# Fitting a nanobody to an acidic helix and its flanking loops on YxiE

This site asks a binder to cover hydrophobic side chains without stranding the charges between them. On the putative universal stress protein YxiE from Nitrosotenuis, a helix displays tyrosine, isoleucine and leucine among acidic residues, while nearby loops offer a proline ring and exposed backbone. Burying the nonpolar surface is favorable, but polar groups that lose their water need new partners.

Target sequence: MWQTGMFKDILVPYDNSPPSQNALKIASDIARSNNATVHLLYVIQEVMLPNYFGRTQLNKTMKEYEKEIYNDLKAQALNLLQEQKQKNEKLGIPTKIGTSYGNTSKQILESIKKNKIDLVVIGTTSRKGLSKIRALGSVARKVSEESPCPVLLVH

Starting nanobody: QVQLVESGGGLVQAGGSLRLSCAASGSIFRGYPMGWYRQAPGKQRELVAVIMRRGRKFYADSVEGRSTISSDNAKNTVYLQLSSLKPEDTAVYYCNAFRLRLRPGVKREEYWGQGTQVTVSS

Predicted structure:
């Protein structure tokens, strides 16, 4: 008799890059085989105003403008994730979406705990040489080192 | 090549008014929030006003109540009306178009004009 698989909740950090698209595809295949839910997360790292030399103290108007820029970017991210959610649900794969703001590895680790994630699937770009590995893998490395659940890296 | 062109600067007496214009390409005008910044000699460039694509407007405290940003969709042009001008308003005024866009990661897209000089005499 087939039983529900090892994984129930699979996290995919997603930023529309080719590696993250590959990660989502693989995570979705795993989710189908395990009757699991896919959790898509877009981490917004920072919002930048038009460059007026250096960040000075932001007055109330500039903070409101910065918030408007953030809300627009958040809306773009949710729209992107909603498209992926709809595709997965047509294939019978339950999918949840969310955004967060801040340091990417920290936000991923917090989402793992909050949503009781039991597998993280992260896309990476393959590079040769130590500097390329460091530059490209910093988020994946930190998540792999600190995650309380398995981490699958996808090239 | 040149995608934002400012005009309307010049010499004006204190207490006077001036209207700056920024003509944009149609694609920039339709796709980007637009605004005005200024830079006085020896100072950092600072925000003056921004108009969002949906019409929401933001003004720096230094010009609130003395300025109006607006747009003319038929001409792909954004205007900055300045009134009750002071010598402290003397600066190069720059038109700007700016947004953050999702592409692999977050991409900063911005355009600046070459600037137009406003000089306010006492």
């Amino acid at each position: 008799m087939w039983q529900t698989g090892m994984f129930k909740d699979i996290l995919v950090p997603y930023d529309n890059s080719p590696p993250s698209q590959n990660a989502l595809k693989i995570a979705s295949d795993i989710a189908r085989s395990n009757n699991a839910t896919v959790h898509l997360l877009y981490v917004i790292q920072e919002v930048m105003l038009p460059n007026y030399f250096g960040r000075t103290q932001l007055n109330k108007t500039m903070k409101e403008y910065e918030k408007e820029i953030y809300n627009d970017l958040k809306a773009q991210a949710l729209n992107l994730l909603q498209e992926q959610k709809q595709k997965n649900e047509k294939l019978g794969i339950p999918t949840k979406i969310g955004t967060s703001y801040g340091n990417t590895s920290k936000q991923i680790l917090e989402s793992i705990k909050k949503n009781k994630i039991d597998l993280v699937v992260i896309g990476t770009t393959s590079r040769k040489g130590l500097s390329k590995i460091r530059a490209l893998g910093s988020v994946a490395r930190k998540v792999s080192e600190e995650s309380p659940c398995p981490v699958l890296l996808v090239h | 090549q040149v995608q934002l062109v400012e005009s309307g600067g010049g010499l004006v007496q204190a207490g006077g008014s001036l209207r700056l214009s920024c003509a944009a390409s149609g694609s920039i005008f339709r796709g980007y929030p637009m605004g005005w910044y200024r830079q006085a000699p020896g100072k950092q460039r600072e925000l003056v006003a921004v108009i969002m694509r949906r019409g929401r407007k933001f003004y720096a405290d230094s010009v609130e109540g003395r300025s109006t940003i607006s747009s003319d969709n038929a001409k792909n042009t954004v205007y900055l009306q300045l009134s009750s001008l002071k010598p402290e308003d003397t600066a190069v005024y720059y038109c700007n178009a700016f947004r953050l866009r999702l592409r692999p990661g977050v991409k900063r897209e911005e355009y600046w004009g070459q600037g137009t000089q406003v000089t306010v005499s006492s």

Residues are numbered sequentially along each chain, not by an antibody scheme. All structures and binding effects here are computed, and none is measured.

At the start, the binder's CDR2 lies against the target helix around Y65 and E68. CDR3 reaches target Y42, L73 and Q76, and the framework meets the target loop around P50.

## 1. F58I and P104G

Modelled against the target, variant F58I/P104G shows a gain in affinity over the start. In CDR2, isoleucine keeps the phenylalanine's contacts with target E64 and Y65 but gives up T61 and E68. In CDR3, glycine loses the proline's contact with target S17 and only skims that loop. Binder R45 also gains a backbone hydrogen bond to target N51. Added flexibility may help CDR3 settle, but neither swap can be credited separately. Both enter the running best.

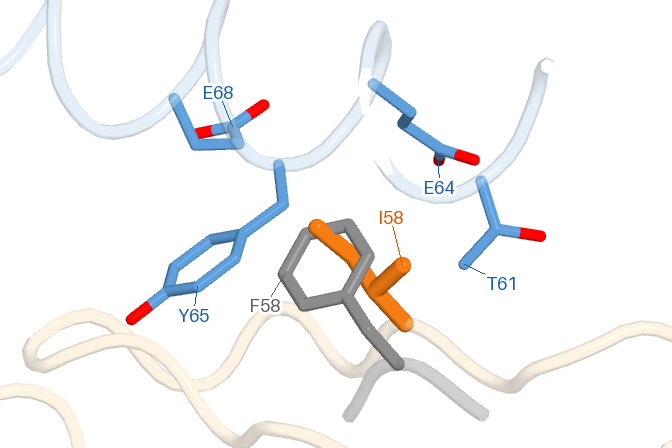
F58I beside target T61, E64, Y65 and E68, with the old side chain gray, the new one orange and target residues blue. These views use one predicted model apiece and draw its polar contacts as dashes; the discussion ignores those that don't recur across predictions.

## 2. M52Y and R101Y

Under M52Y and R101Y, predicted affinity moves downward. Tyrosine at binder position 52 meets target Y65 and E68, as methionine does, and position 101 stays on the fringe near target Q76. These local contacts do not explain the drop, though binder R45 loses its hydrogen bond to target N51. Neither swap is kept.

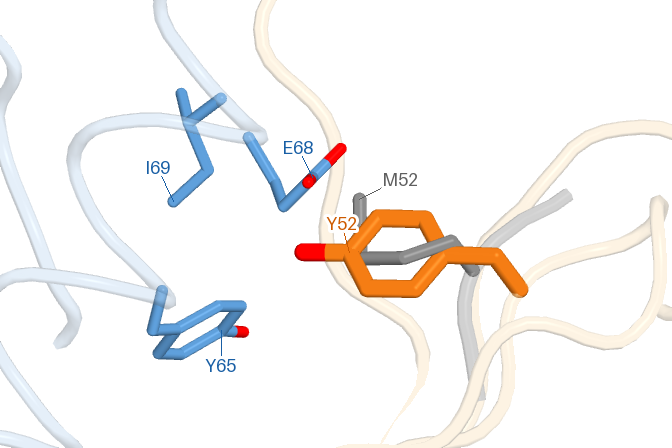
M52Y beside target Y65, E68 and I69.

## 3. M52K and L102V

M52K with L102V seems to hurt binding in the model. Lysine trades methionine's packing against target Y65 and E68 for a salt bridge to E68. Valine, in CDR3, releases target A77 and moves a backbone hydrogen bond from Q76 to Y42. An exposed salt bridge may be poor compensation for lost packing, but this pair alone cannot assign blame. The running best stands.

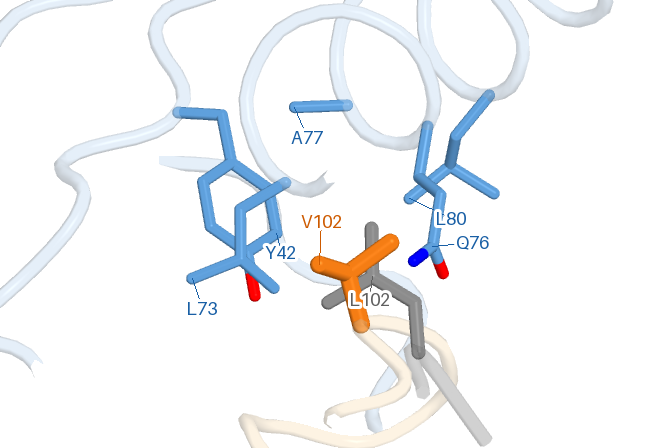
L102V among target Y42, L73, Q76, A77 and L80.

## 4. P33Y and F98L

Variant P33Y/F98L brings a predicted gain in affinity. The CDR1 proline hardly reaches target I69, whereas tyrosine lies against Y65, I69 and D72 and hydrogen-bonds to D72. A ring tipped with a hydroxyl suits this mixture of nonpolar surface and carboxylate. In CDR3, leucine keeps target P50 but lets go of I69, which binder M52 now touches. The tyrosine is a plausible source of the gain, though it is not isolated. Both swaps are carried forward.

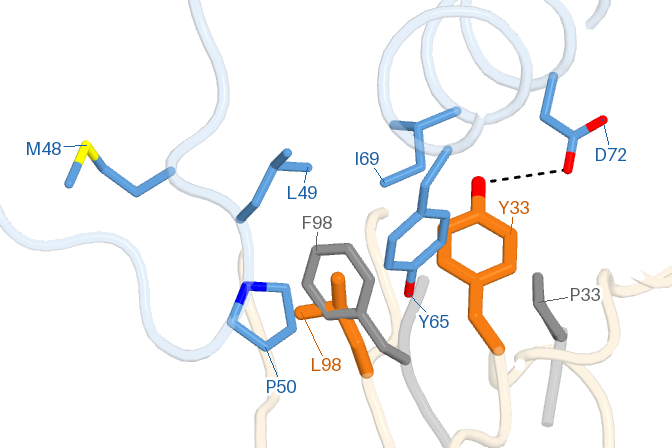
P33Y and F98L with target M48, L49, P50, Y65, I69 and D72.

## 5. Y33N and R108L

With Y33N and R108L, the computed affinity falls. Asparagine touches and hydrogen-bonds to target Y65 but no longer reaches I69 or D72. Leucine, in CDR3, cannot make arginine's hydrogen bond to the backbone of target M48 and rests against target Y52 instead. Either loss could matter, and both swaps are dropped.

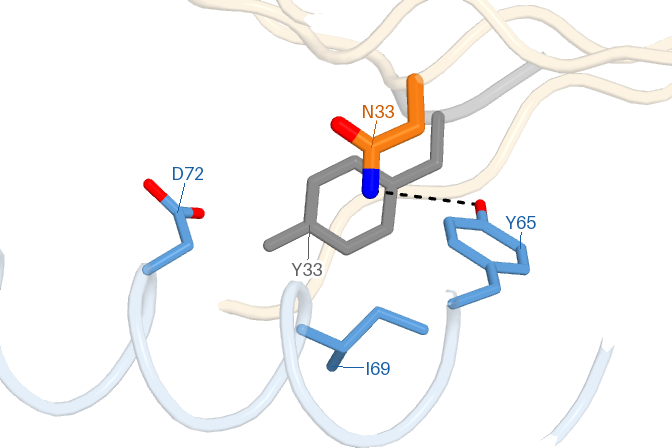
Y33N beside target Y65, I69 and D72.

## 6. Y33N and M52E

Pairing Y33N with M52E is expected to hurt binding. Asparagine again holds only target Y65. Glutamate gives up methionine's contacts with target Y65 and I69 and puts a negative charge beside E68. Thinner coverage of the helix and charge repulsion are both likely costs. The running best is unchanged.

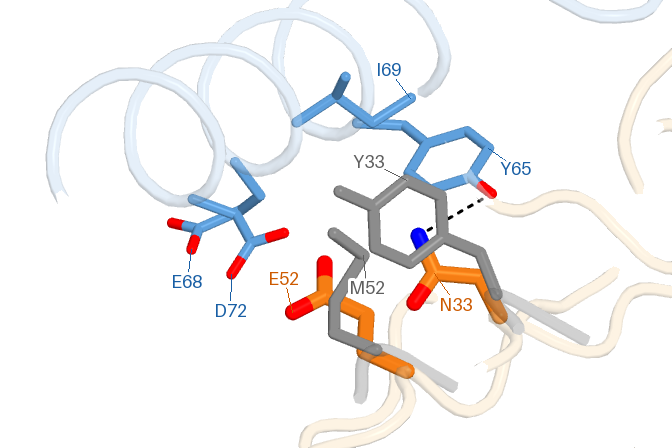
Y33N and M52E facing target Y65, E68, I69 and D72.

## 7. L102V

Variant L102V, modelled alone, gives a gain in affinity. The shorter, beta-branched side chain retains target Y42, L73 and Q76 while releasing A77. A backbone hydrogen bond to Y42 appears, along with another from binder G105 to target D15, suggesting that valine lets CDR3 sit more closely. The result also points to M52K as the liability in variant 3, although the surrounding sequence differs. L102V joins the running best.

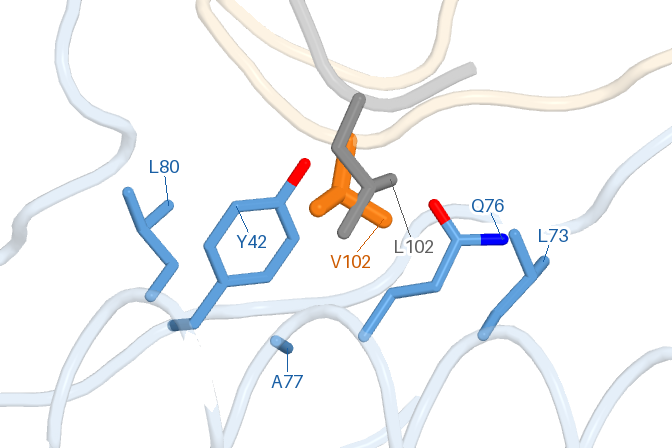
L102V with target Y42, L73, Q76, A77 and L80.

## 8. M52A and V102I

Under M52A and V102I, predicted affinity declines. Alanine keeps target E68 but cannot span to Y65 and I69. Isoleucine regains target A77, while its backbone hydrogen bond goes to Q76 instead of Y42, and the link from binder G105 to target D15 disappears. Both a gap over the helix and a reseated CDR3 may contribute. Neither swap is retained.

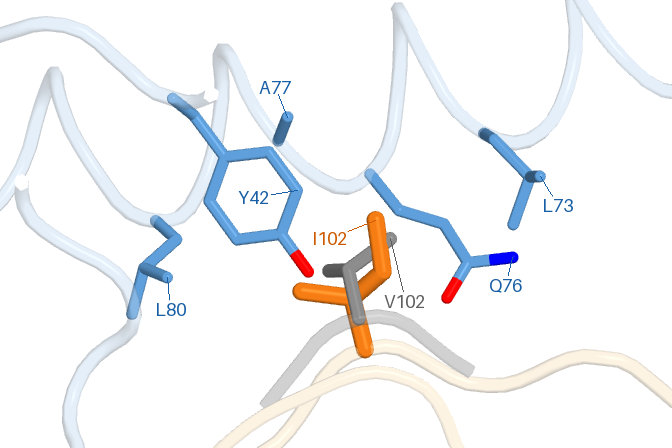
V102I among target Y42, L73, Q76, A77 and L80.

## 9. V50I and L98S

Together, V50I and L98S appear to weaken modelled binding. Isoleucine in CDR2 touches target Y65 just as valine does. Serine loses leucine's hold on target P50 and finds no stable partner, and binder Y37 also slips off P50. A small polar residue is probably a poor cover for the proline ring, though V50I may share the cost. The running best stays.

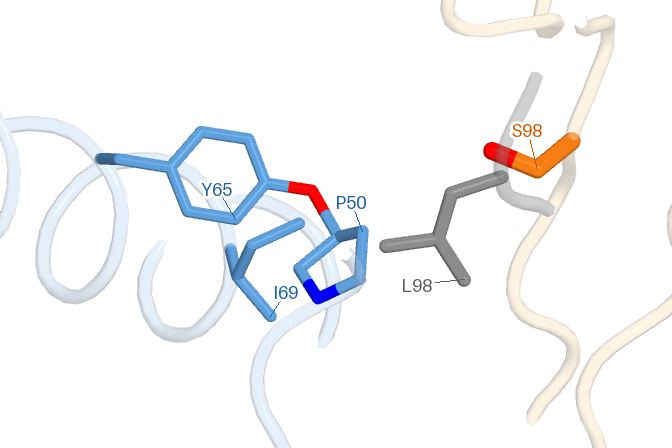
L98S with target P50, Y65 and I69.

## 10. Y59F

Variant Y59F shows essentially no change in predicted affinity. With or without its hydroxyl, this CDR2 residue only grazes target T61, so the hydroxyl seems to contribute little to the interface. The running best keeps its tyrosine.

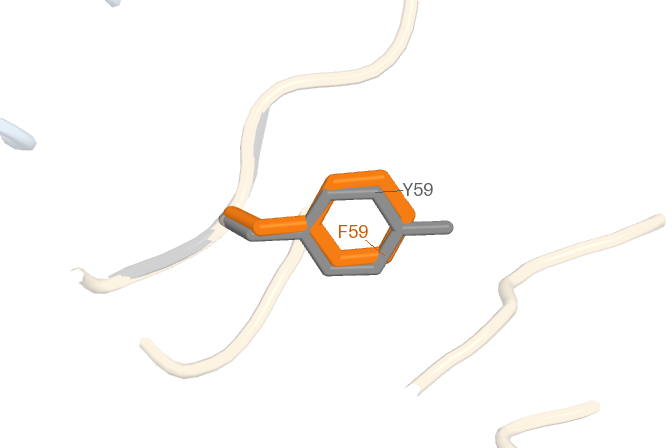
Y59F, with no target residue close enough to be drawn.

## 11. G105S

Under G105S, the binder's computed affinity moves downward. Serine loses glycine's backbone hydrogen bond to target D15, and neighboring binder G104 loses its own. Binder V102 shifts its hydrogen bond from target Y42 to Q76 and leaves L73. A new bond from binder R103 to target N16 evidently does not compensate. Glycine probably permits a turn or a close approach that serine cannot match, and it stays.

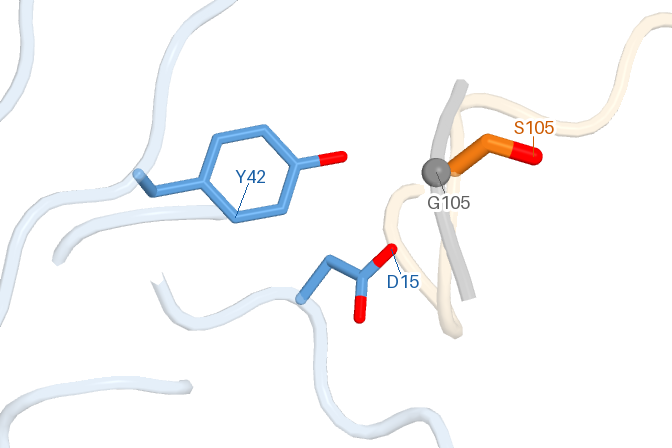
G105S beside target D15 and Y42.

## 12. Y59W and V102W

Y59W with V102W is predicted to hurt binding severely. Binder position 59 remains marginal. Tryptophan at 102 covers target Y42, L73, A77 and L80 but forfeits the backbone hydrogen bond to Y42. Farther away, framework Y37 and R45 lose contacts at target P50 and N51. The bulky ring may displace the binder, although Y59W is not tested separately. Both swaps are discarded.

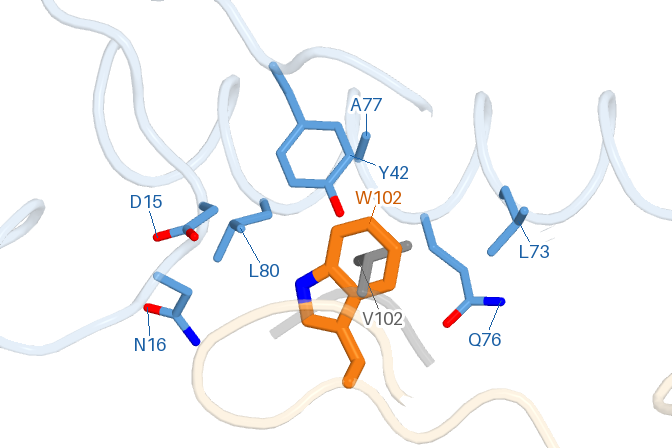
V102W among target D15, N16, Y42, L73, Q76, A77 and L80.

## 13. V102H and G105P

Variant V102H/G105P produces a large loss in modelled affinity. Histidine touches and hydrogen-bonds to target Q76 but abandons Y42 and L73. Proline, which restricts the backbone and has no amide hydrogen, loses the bond to target D15. Framework contacts with target P50 and N51 go as well, suggesting that the disturbance spreads beyond CDR3. The running best holds.

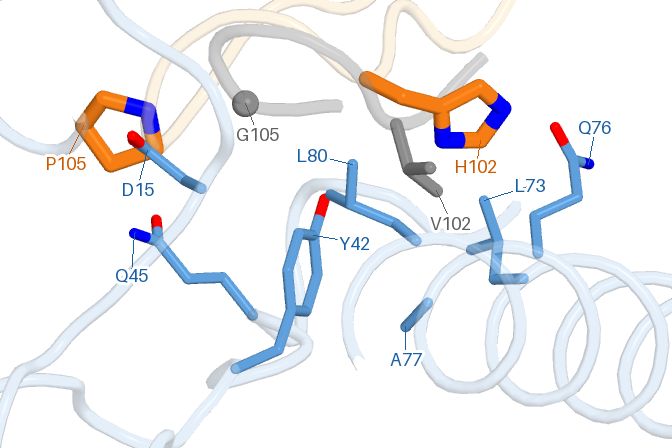
V102H and G105P with target D15, Y42, Q45, L73 and Q76.

## 14. Y33K and R101Y

With Y33K and R101Y, predicted affinity drops sharply. Lysine still lies along target Y65 and I69 and forms a salt bridge with D72, while binder position 101 remains peripheral. Binder Y37 and R45, however, lose target N51. The local contacts do not account for so large a drop, and since R101Y also appears in variant 2, it cannot be assumed harmless. Neither swap is adopted.

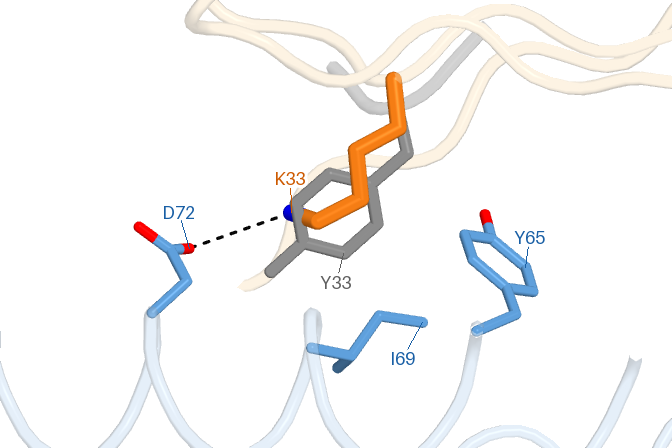
Y33K beside target Y65, I69 and D72.

## 15. R103I

R103I seems to hurt binding in the prediction. This CDR3 arginine rests against target L80 and forms a salt bridge with E83, a job suited to a long chain with a charged tip. Isoleucine does neither and merely brushes target D15. The hydrogen bonds from binder V102 to target Y42 and from binder G105 to target D15 also vanish, so arginine may help position the loop. It is retained.

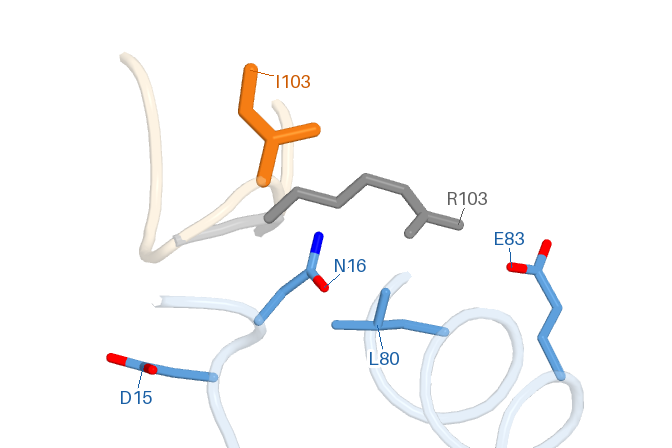
R103I with target D15, N16, L80 and E83.

## 16. L100I and R101M

Variant L100I/R101M gives a computed loss in affinity. Isoleucine preserves leucine's contact with target L73 and the backbone hydrogen bond to Q76, and methionine, like arginine, scarcely meets Q76. Elsewhere, binder Y37 and R45 lose target N51, while binder R108 and E110 gain bonds to that loop's backbone. The contacts give no clear cause, and the swaps are left out.

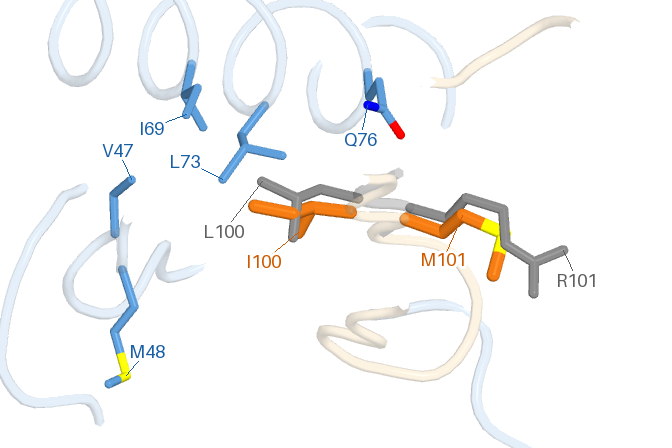
L100I and R101M with target V47, M48, I69, L73 and Q76.

## 17. Y33M and V50I

Under Y33M and V50I, predicted affinity moves far downward. Methionine keeps only target I69, losing Y65 and the hydrogen bond to D72. Isoleucine again touches target Y65, and framework contacts with target P50 and N51 are lost, as in variant 9. Losing the ring and hydroxyl is a likely cost, but the extra bulk at binder position 50 may also shift the framework. Neither swap is kept.

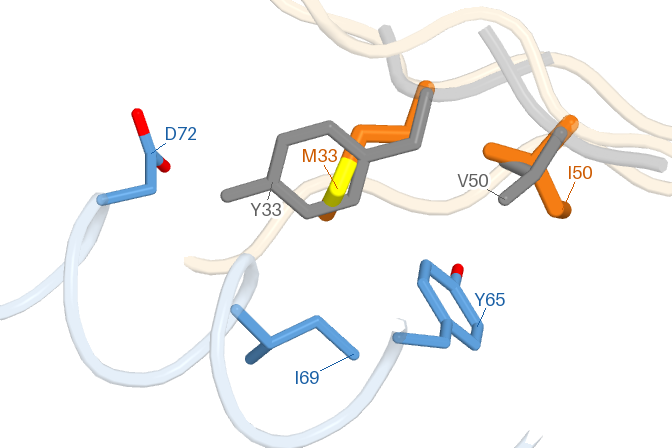
Y33M and V50I facing target Y65, I69 and D72.

## What this target wants from a binder

The best design overall is variant 7, which carries P33Y, F58I, F98L, L102V and P104G. It is predicted to bind far better than the start, and its interface is modelled with confidence.

Final sequence: QVQLVESGGGLVQAGGSLRLSCAASGSIFRGYYMGWYRQAPGKQRELVAVIMRRGRKIYADSVEGRSTISSDNAKNTVYLQLSSLKPEDTAVYYCNALRLRVRGGVKREEYWGQGTQVTVSS

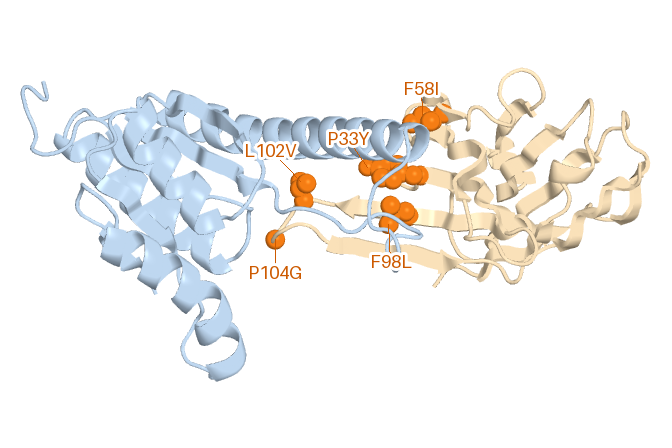
The whole final complex, with the target pale blue, the binder pale orange and side chains that differ from the start as orange spheres.

Along the helix, the predictions favor nonpolar cover with charges around it. Binder Y33 spans target Y65 and I69 while bonding to D72, and flexible M52, with L47, V50 and I58, completes the patch. Binder R53, R56 and R103 pair with the target's acidic residues, and R103 also covers target L80.

In CDR3, they favor compact valine at 102 and glycines at 104 and 105, which support backbone hydrogen bonds with target Y42 and D15. Binder L100 covers target L73, while binder L98, Y37 and R45 hold the target loop at P50 and N51.

Single swaps give the firmest predicted support to binder V102, R103 and G105, and suggest that the hydroxyl of Y59 is dispensable. Paired swaps argue, less directly, against replacing Y33 or M52, enlarging 50 or 102, or putting a small polar residue at 98. A new salt bridge is no guarantee of improvement, since both lysine variants make one and are still predicted to bind less well. The predictions favor preserving the helix packing and the CDR3 backbone bonds together.